# Editing a minibinder against a bacterial ABM domain

The target is a bacterial ABM domain-containing protein.

Target sequence: MKKIFHLQVENKNSDRLVDAIKHEIRKYIKRERAKKTPEGFHFWEFECRFGETSENAEAVHQADLSEEIDKAHSAKWSECYVEIIAVPAKKPATPAKVVEEKK

Starting minibinder: QSLRDEIADFLEDKMGYDPETLESLRNGENEEDYQFYLWLYQRYMRFRARRRARQARRRRRRRRQ

Modelled complex:
């Protein structure tokens, strides 16, 4: 997902706009997480960027994305850019297995 | 089971996991999945603690120097 969301729209409650954005993000993540991972991978991680524009967006942890949207709302931003890229990832091996691989 | 619920709340609220996926975690089932979810939670909590420590140092510098 690479999308600009409007936080202020005439005749719309901005709190409801924020809730709709968070809902759309949850739906996107649910759809991507349900996809089969490539061979050798176990789950989907999500690399996120957030900012006022795509040019000034910065990396943000997925778990912090909702807080960043709330901050933008409180700061009365007119819009925000949200980037969410699904990346295949491996579950951690046992510590002994990981150590063996590094040796 | 308060730690399992804490992890499940994190995954549901912050990471967008469905409640159905987290049901076994909350119910005390499936130890292997629990260890994976605990690893995710601990990894994020370490990141968050580093962020808080940086913010606390900035506030002290602005006030006291």
């Amino acid at each position: 997902m690479k999308k600009i969301f409007h936080l202020q729209v005439e005749n719309k409650n901005s709190d409801r706009l924020v809730d709709a954005i968070k809902h759309e993000i949850r739906k996107y993540i649910k759809r991507e997480r349900a996809k089969k991972t490539p061979e050798g991978f176990h789950f989907w991680e999500f690399e996120c960027r957030f900012g006022e524009t795509s040019e000034n967006a910065e990396a943000v942890h997925q778990a912090d994305l909702s807080e960043e949207i709330d901050k933008a709302h409180s700061a009365k931003w007119s819009e925000c850019y949200v980037e969410i890229i699904a990346v295949p990832a491996k579950k951690p091996a046992t510590p002994a297995k990981v150590v063996e691989e590094k040796k | 089971q308060s730690l399992r619920d804490e992890i499940a709340d994190f995954l549901e609220d912050k990471m967008g996991y469905d409640p159905e996926t987290l049901e076994s975690l909350r119910n005390g089932e499936n130890e292997e999945d629990y260890q994976f979810y605990l690893w995710l939670y601990q990894r994020y909590m370490r990141f968050r603690a580093r962020r808080r420590a940086r913010q606390a140092r900035r506030r002290r510098r602005r006030r006291r120097q």

All structures and effects on binding described here are computed predictions, not laboratory measurements.

## 1. What do Lys14→Leu and Arg43→Asn do?

Predicted affinity is essentially unchanged, so the starting design remains the incumbent. In the binder's first helix, leucine rests against the target's Ala63 just as lysine did. In its third helix, Asn43 gives up arginine's salt bridge to the target's Glu45. That bridge may be dispensable, unless the leucine compensates for it.

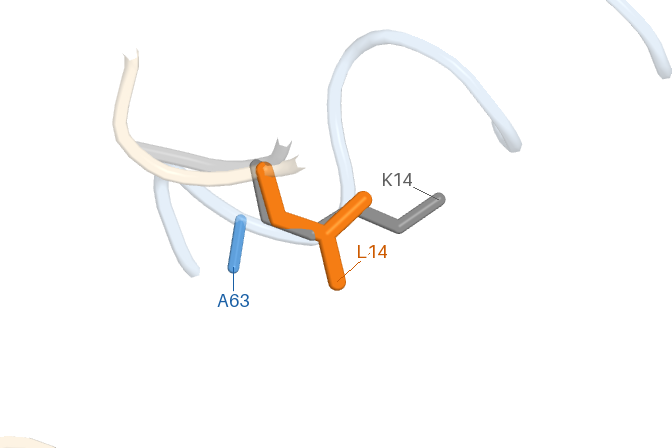
Lys14→Leu beside the target's Ala63, with the old side chain gray, the new one orange and target residues blue. These views use one predicted model apiece and draw its polar contacts as dashes; some don't hold up in repeat predictions, and the text doesn't count them.

## 2. How does the binder fare with Phe10→Tyr and Asp13→Ser?

The modelled interaction gets stronger, and this design becomes the incumbent. Tyr10 keeps an aromatic ring against the target's Ala63, while Ser13 loses a backbone hydrogen bond to the target's Arg26. Farther away, the binder's Leu40 now meets the target's Phe43. That added nonpolar contact may help, but neither first-helix replacement can be credited alone.

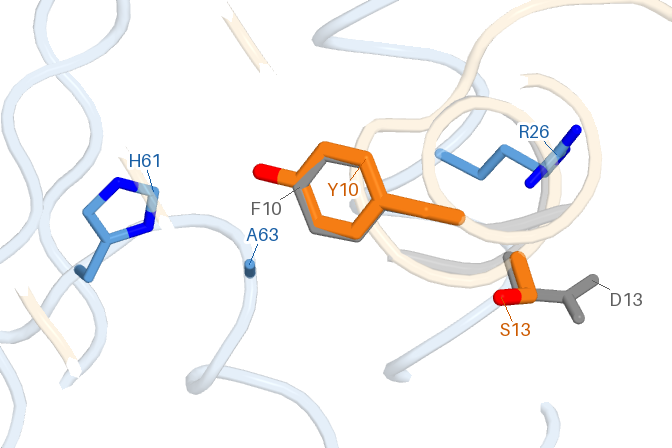
Phe10→Tyr and Asp13→Ser with the target's Arg26, His61 and Ala63.

## 3. What follows from Phe36→Leu, Arg43→Trp and Tyr44→His?

Predicted affinity falls sharply, and all are discarded. The binder can no longer be placed reliably. In the incumbent, Phe36 lies against the target's Phe43, Lys91 and Pro92, Arg43 pairs with its Glu45, and Tyr44 covers its His61 and Ala63 while hydrogen bonding to Asp64. Reshaping so much of the third helix's binding face may be too disruptive.

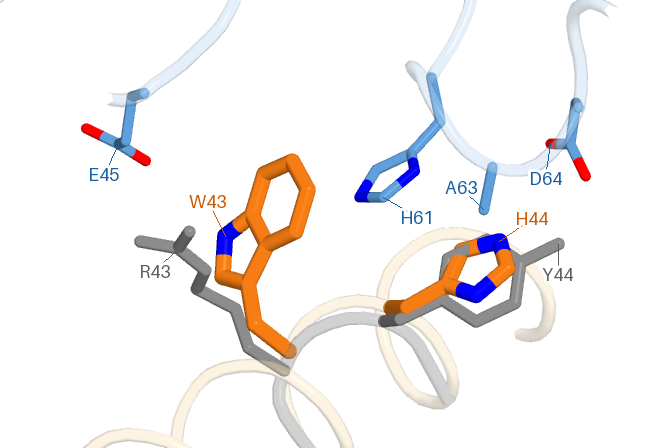
Tyr44→His and Arg43→Trp with the target's Glu45, His61, Ala63 and Asp64.

## 4. Where do Tyr10→Val and Gly16→Ile lead?

The pair is computed to be strongly unfavorable and is dropped. No dependable binding arrangement emerges. Valine removes the ring beside the target's Ala63. Isoleucine puts a branched side chain in the loop after the first helix, where glycine's backbone hydrogen bonds to the target's Arg33. Lost packing or a distorted loop could be responsible.

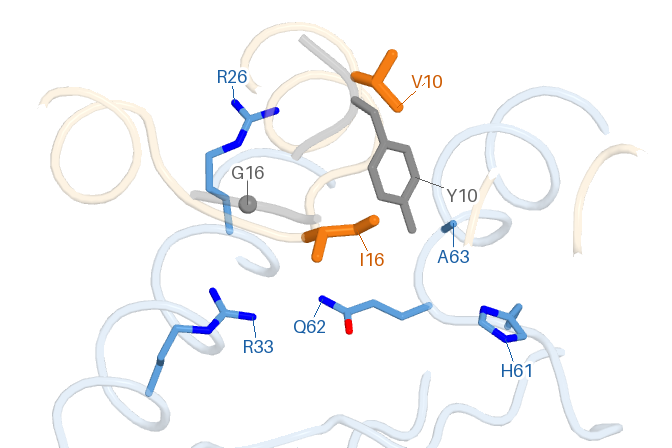
Gly16→Ile and Tyr10→Val near the target's Arg26, Arg33 and Ala63.

## 5. What happens with Glu12→Lys, Lys14→Arg and Phe36→Leu?

The modelled interface deteriorates badly, so the incumbent stays. Arg14 gains salt bridges to the target's Asp64 and Glu67, plus a hydrogen bond to its Ala63 backbone. However, the binder's residues 12 and 17 lose their backbone hydrogen bonds to the target's Arg26, and the smaller Leu36 no longer reaches the target's Pro92. These losses may outweigh the new charge pairs.

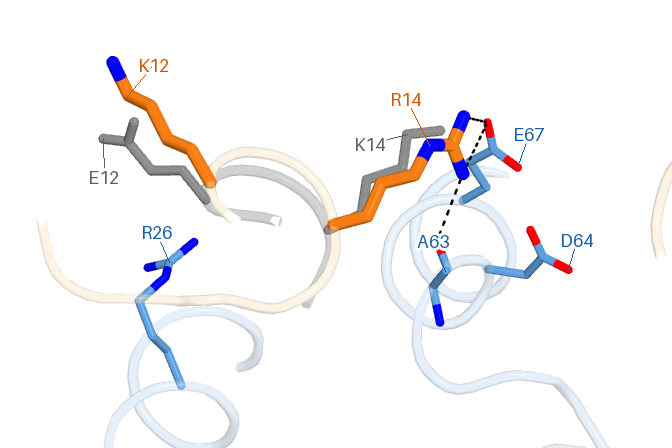
Lys14→Arg and Glu12→Lys with the target's Arg26, Ala63, Asp64 and Glu67.

## 6. What is the effect of Asp18→Lys and Phe47→Tyr?

Predicted affinity rises, and both are carried forward. In the loop, Lys18 still touches the target's Lys30 but forfeits aspartate's salt bridge. On the third helix, Tyr47 stays against the target's His61, and its hydroxyl adds a hydrogen bond to Asp64. The binder's Arg48 and Arg51 also gain salt bridges to the target's Glu67, with Arg51 reaching Glu68 too. Better seating along this acidic patch is a plausible explanation.

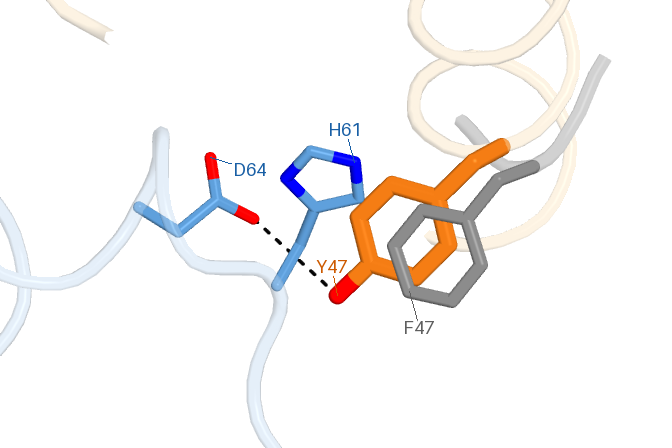
Phe47→Tyr beside the target's His61 and Asp64.

## 7. How do Met15→Gly, Tyr17→Glu and Trp39→Tyr play out?

The modelled interaction gets much weaker, and none is kept. The binder's position on the target becomes uncertain. Previously, Met15 lay along the target's His61, Gln62 and Ala63, Tyr17 leaned on its Arg33, and Trp39 covered its Pro92. Each replacement removes nonpolar surface, and glycine may also loosen the end of the first helix.

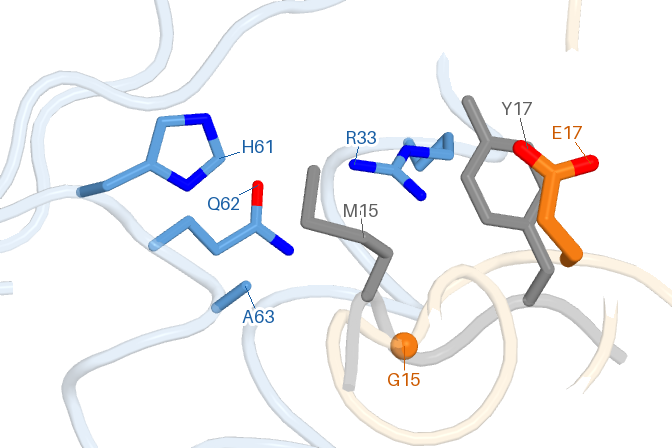
Met15→Gly and Tyr17→Glu with the target's Arg33, His61, Gln62 and Ala63.

## 8. What comes of Glu32→Asn and Phe36→Tyr?

Predicted affinity falls steeply, leaving the incumbent in place. The contacts do not explain why. Binder position 32 has no consistent partner before or after, and Tyr36 meets the same target residues as phenylalanine: Phe43, Lys91 and Pro92. A hydroxyl may sit poorly in this largely nonpolar spot, but that is conjecture.

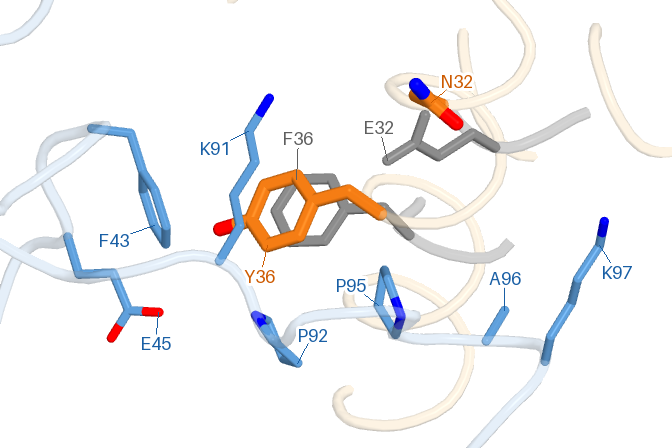
Phe36→Tyr and Glu32→Asn near the target's Phe43, Lys91 and Pro92.

## 9. How does the interface respond to Tyr10→Phe and Tyr47→Phe?

The modelled interface deteriorates markedly, so both tyrosines stay. Phe10 still touches the target's Ala63. Phe47 contacts the target's Val60 and His61 but cannot hydrogen bond to Asp64. The binder's Arg48 loses its bridges to the target's Asp64 and Glu67, and Arg51 also lets go of Glu67. Despite new contacts elsewhere, the third helix appears less well seated on the acidic patch.

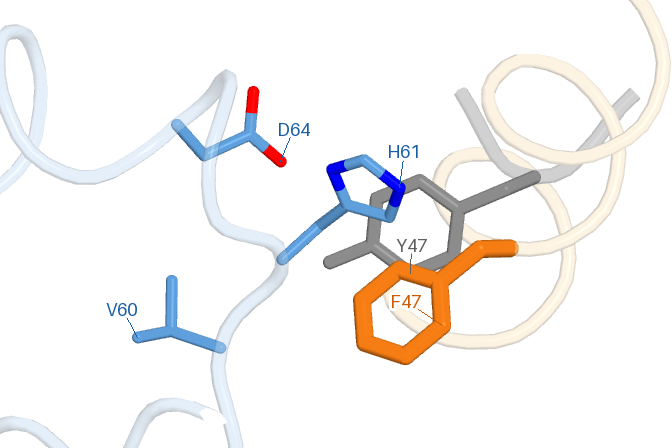
Tyr47→Phe with the target's Val60, His61 and Asp64.

## 10. What do Lys14→Glu and Glu32→Leu bring?

This step is computed to be highly unfavorable and is set aside. Where lysine lay against the target's Ala63, Glu14 only grazes Gln62 and Ala63. It also brings negative charge near the target's acidic patch, a possible source of repulsion. Leu32 makes no lasting target contact, though an effect on the binder's own helix cannot be excluded.

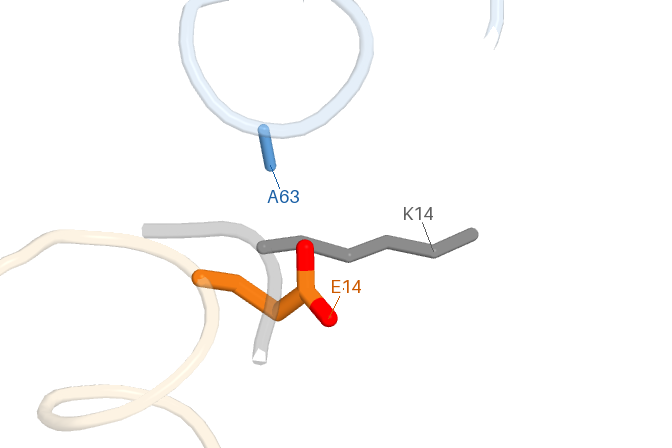
Lys14→Glu beside the target's Ala63.

## 11. Do Arg43→Lys and Arg51→Leu change the picture?

Predicted affinity holds about level, and the incumbent is retained. Lys43 preserves the bridge to the target's Glu45. Leu51 abandons bridges to the target's Asp64, Glu67 and Glu68, but also removes a positive charge near its Lys71. The binder's Tyr47 loses its hydrogen bond to the target's Asp64, while Ser13 gains a backbone bond to the target's Arg26. Neither Arg51's bridges nor that tyrosine bond seems essential.

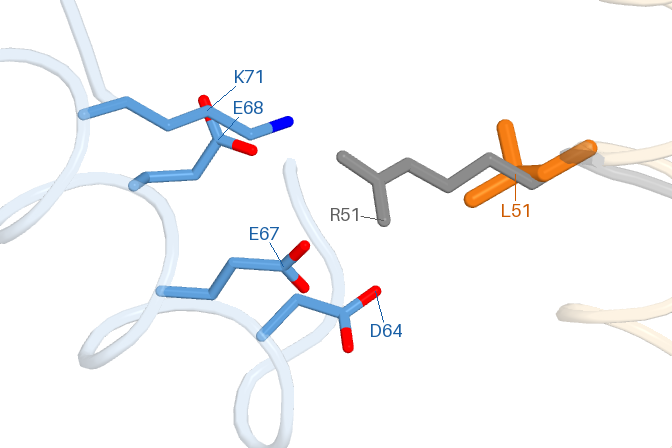
Arg51→Leu with the target's Asp64, Glu67, Glu68 and Lys71.

## 12. What results from Lys14→Arg and Tyr44→Gln?

The modelled interaction gets far weaker, and neither is adopted. Arg14 again bonds to the target's Ala63 backbone and Glu67. Gln44 touches and hydrogen bonds to the target's His61, but loses tyrosine's hold on Ala63 and Asp64. The binder's Phe36 also slips off the target's Pro92. Losing the ring is a plausible cause, although Arg14 has now appeared in both this setback and step 5.

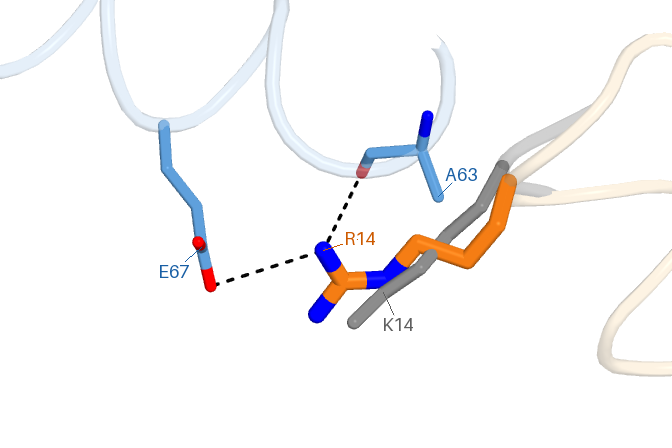
Lys14→Arg with the target's Ala63 and Glu67.

## 13. Where do Tyr17→Asn and Arg48→Gln take the design?

Predicted affinity falls a long way, and the pair is rejected. Asn17 scarcely reaches the target's Arg33, which tyrosine's broad ring lay against. Gln48 trades salt bridges with the target's Asp64 and Glu67 for a hydrogen bond to Asp64. Both sites lose contact, so this step alone cannot separate their effects.

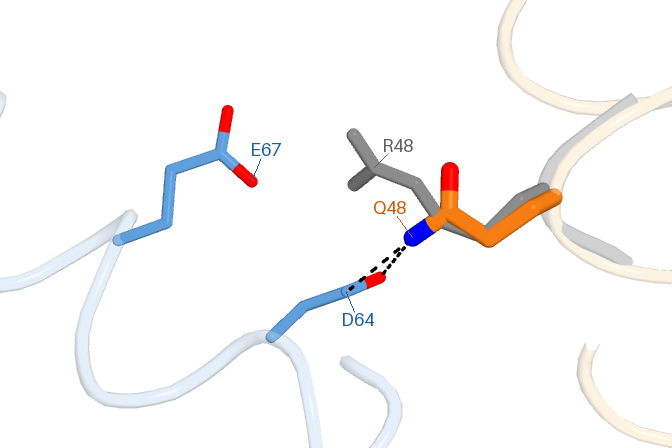
Arg48→Gln with the target's Asp64 and Glu67.

## 14. What about Lys14→Asn, Arg43→Gln and Gln55→Met?

The modelled interface deteriorates severely, and the incumbent stands. With no trustworthy placement, only the old contacts offer clues: Lys14 lay against the target's Ala63, Arg43 paired with its Glu45, and Gln55 brushed its Lys71. Since step 1 tolerated losing the Glu45 bridge, suspicion leans toward Asn14, which is short, polar and a poor helix former.

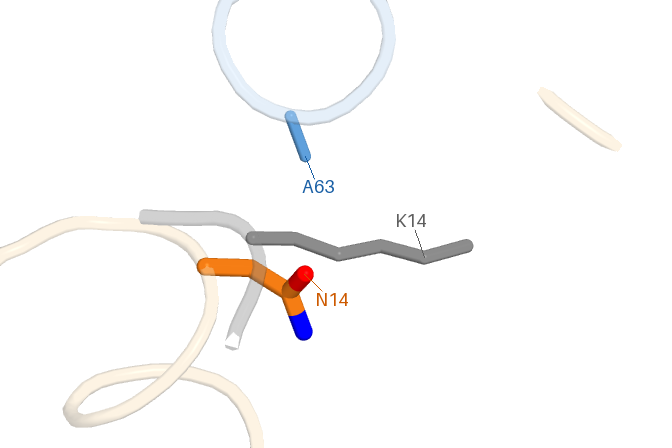
Lys14→Asn beside the target's Ala63.

## 15. What difference do Ser13→Asp and Arg48→Ser make?

The modelled interaction stays much the same, so neither is taken up. Asp13 restores a backbone hydrogen bond to the target's Arg26, while Ser48 loses the bridges to its Asp64 and Glu67. These effects may cancel. Alternatively, Arg48 matters little, which would point to the loss of Tyr17 as the problem in step 13.

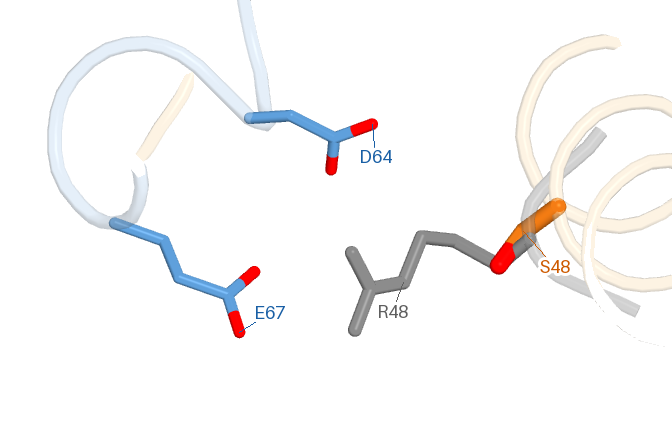
Arg48→Ser with the target's Asp64 and Glu67.

## 16. How do Tyr10→Phe, Gly16→Pro and Gln35→Arg turn out?

The modelled interface improves, making this the new incumbent. Pro16 keeps the backbone hydrogen bond to the target's Arg33 and nestles against its Arg26, Ile29 and Lys30. Unlike isoleucine, proline's compact ring may fill this space while holding the loop in a suitable shape. Arg35 reaches the target's Pro95, where glutamine had no regular partner, and Phe10 stays on the target's Ala63.

The binder's Ser13 gains a backbone bond to the target's Arg26. In exchange, its Met15 loses the target's Arg33 and Ala63, and its Phe36 leaves the target's Pro92. Credit cannot be divided, but accepting Phe10 here suggests that step 9 suffered mainly from Tyr47→Phe.

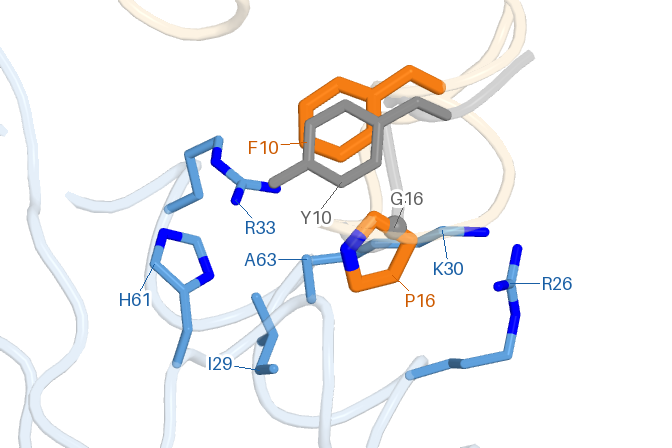
Gly16→Pro and Tyr10→Phe with the target's Arg26, Ile29, Lys30, Arg33 and Ala63.

## 17. What do Thr21→Glu, Ser24→Thr and Arg60→Pro contribute?

Predicted affinity is practically unmoved, and the incumbent is kept. In the second helix, Glu21 only skims the target's Arg33. Binder positions 24 and 60 have no persistent target contact before or after, so all these sites appear peripheral.

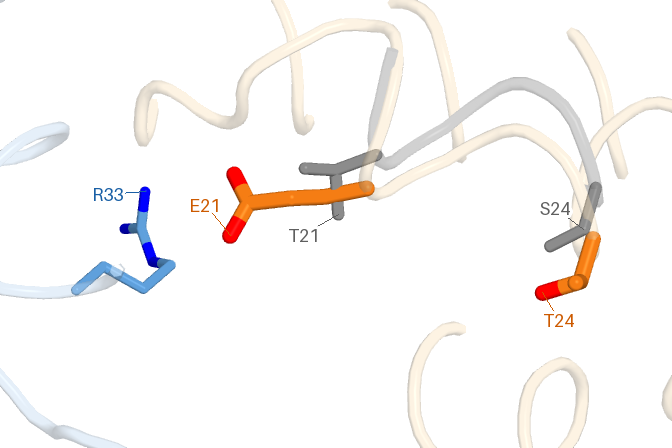
Thr21→Glu and Ser24→Thr with the target's Arg33.

## What does this target want from a binder?

The best design comes from step 16. It differs from the start by Asp13→Ser, Gly16→Pro, Asp18→Lys, Gln35→Arg and Phe47→Tyr, with much higher predicted affinity and a confidently modelled interface.

Final minibinder: QSLRDEIADFLESKMPYKPETLESLRNGENEEDYRFYLWLYQRYMRYRARRRARQARRRRRRRRQ

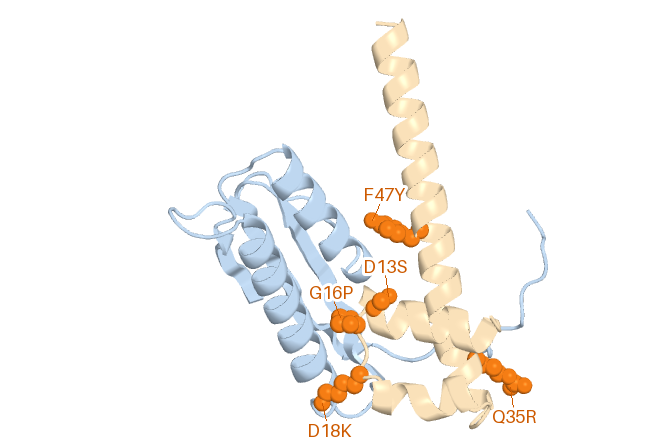
The final complex, with the target pale blue, the binder pale orange and side chains that differ from the start as orange spheres.

Because replacements came in groups, individual preferences are inferences. On the binder's first helix and loop, the predictions favor an aromatic ring at 10 and lysine, or possibly leucine, at 14, both against the target's Ala63. They also favor Met15 beside the target's Gln62, and Pro16 and Tyr17 against the target helix carrying Arg26 and Arg33.

On the third helix, they favor Phe36 and Trp39 around the target's Phe43, Lys91 and Pro92, and tyrosines at 44 and 47 near its His61 and Asp64. The binder's arginines at 43, 48 and 51 complement acidic target residues, yet each can be replaced in some combination with little predicted cost.

The predictions argue against swapping the interface's rings for smaller or non-aromatic side chains, and against glycine at binder position 15, isoleucine at 16, tyrosine at 36, or glutamate, asparagine and arginine at 14. Above all, they favor preserving close packing and avoiding designs that give it up for extra salt bridges.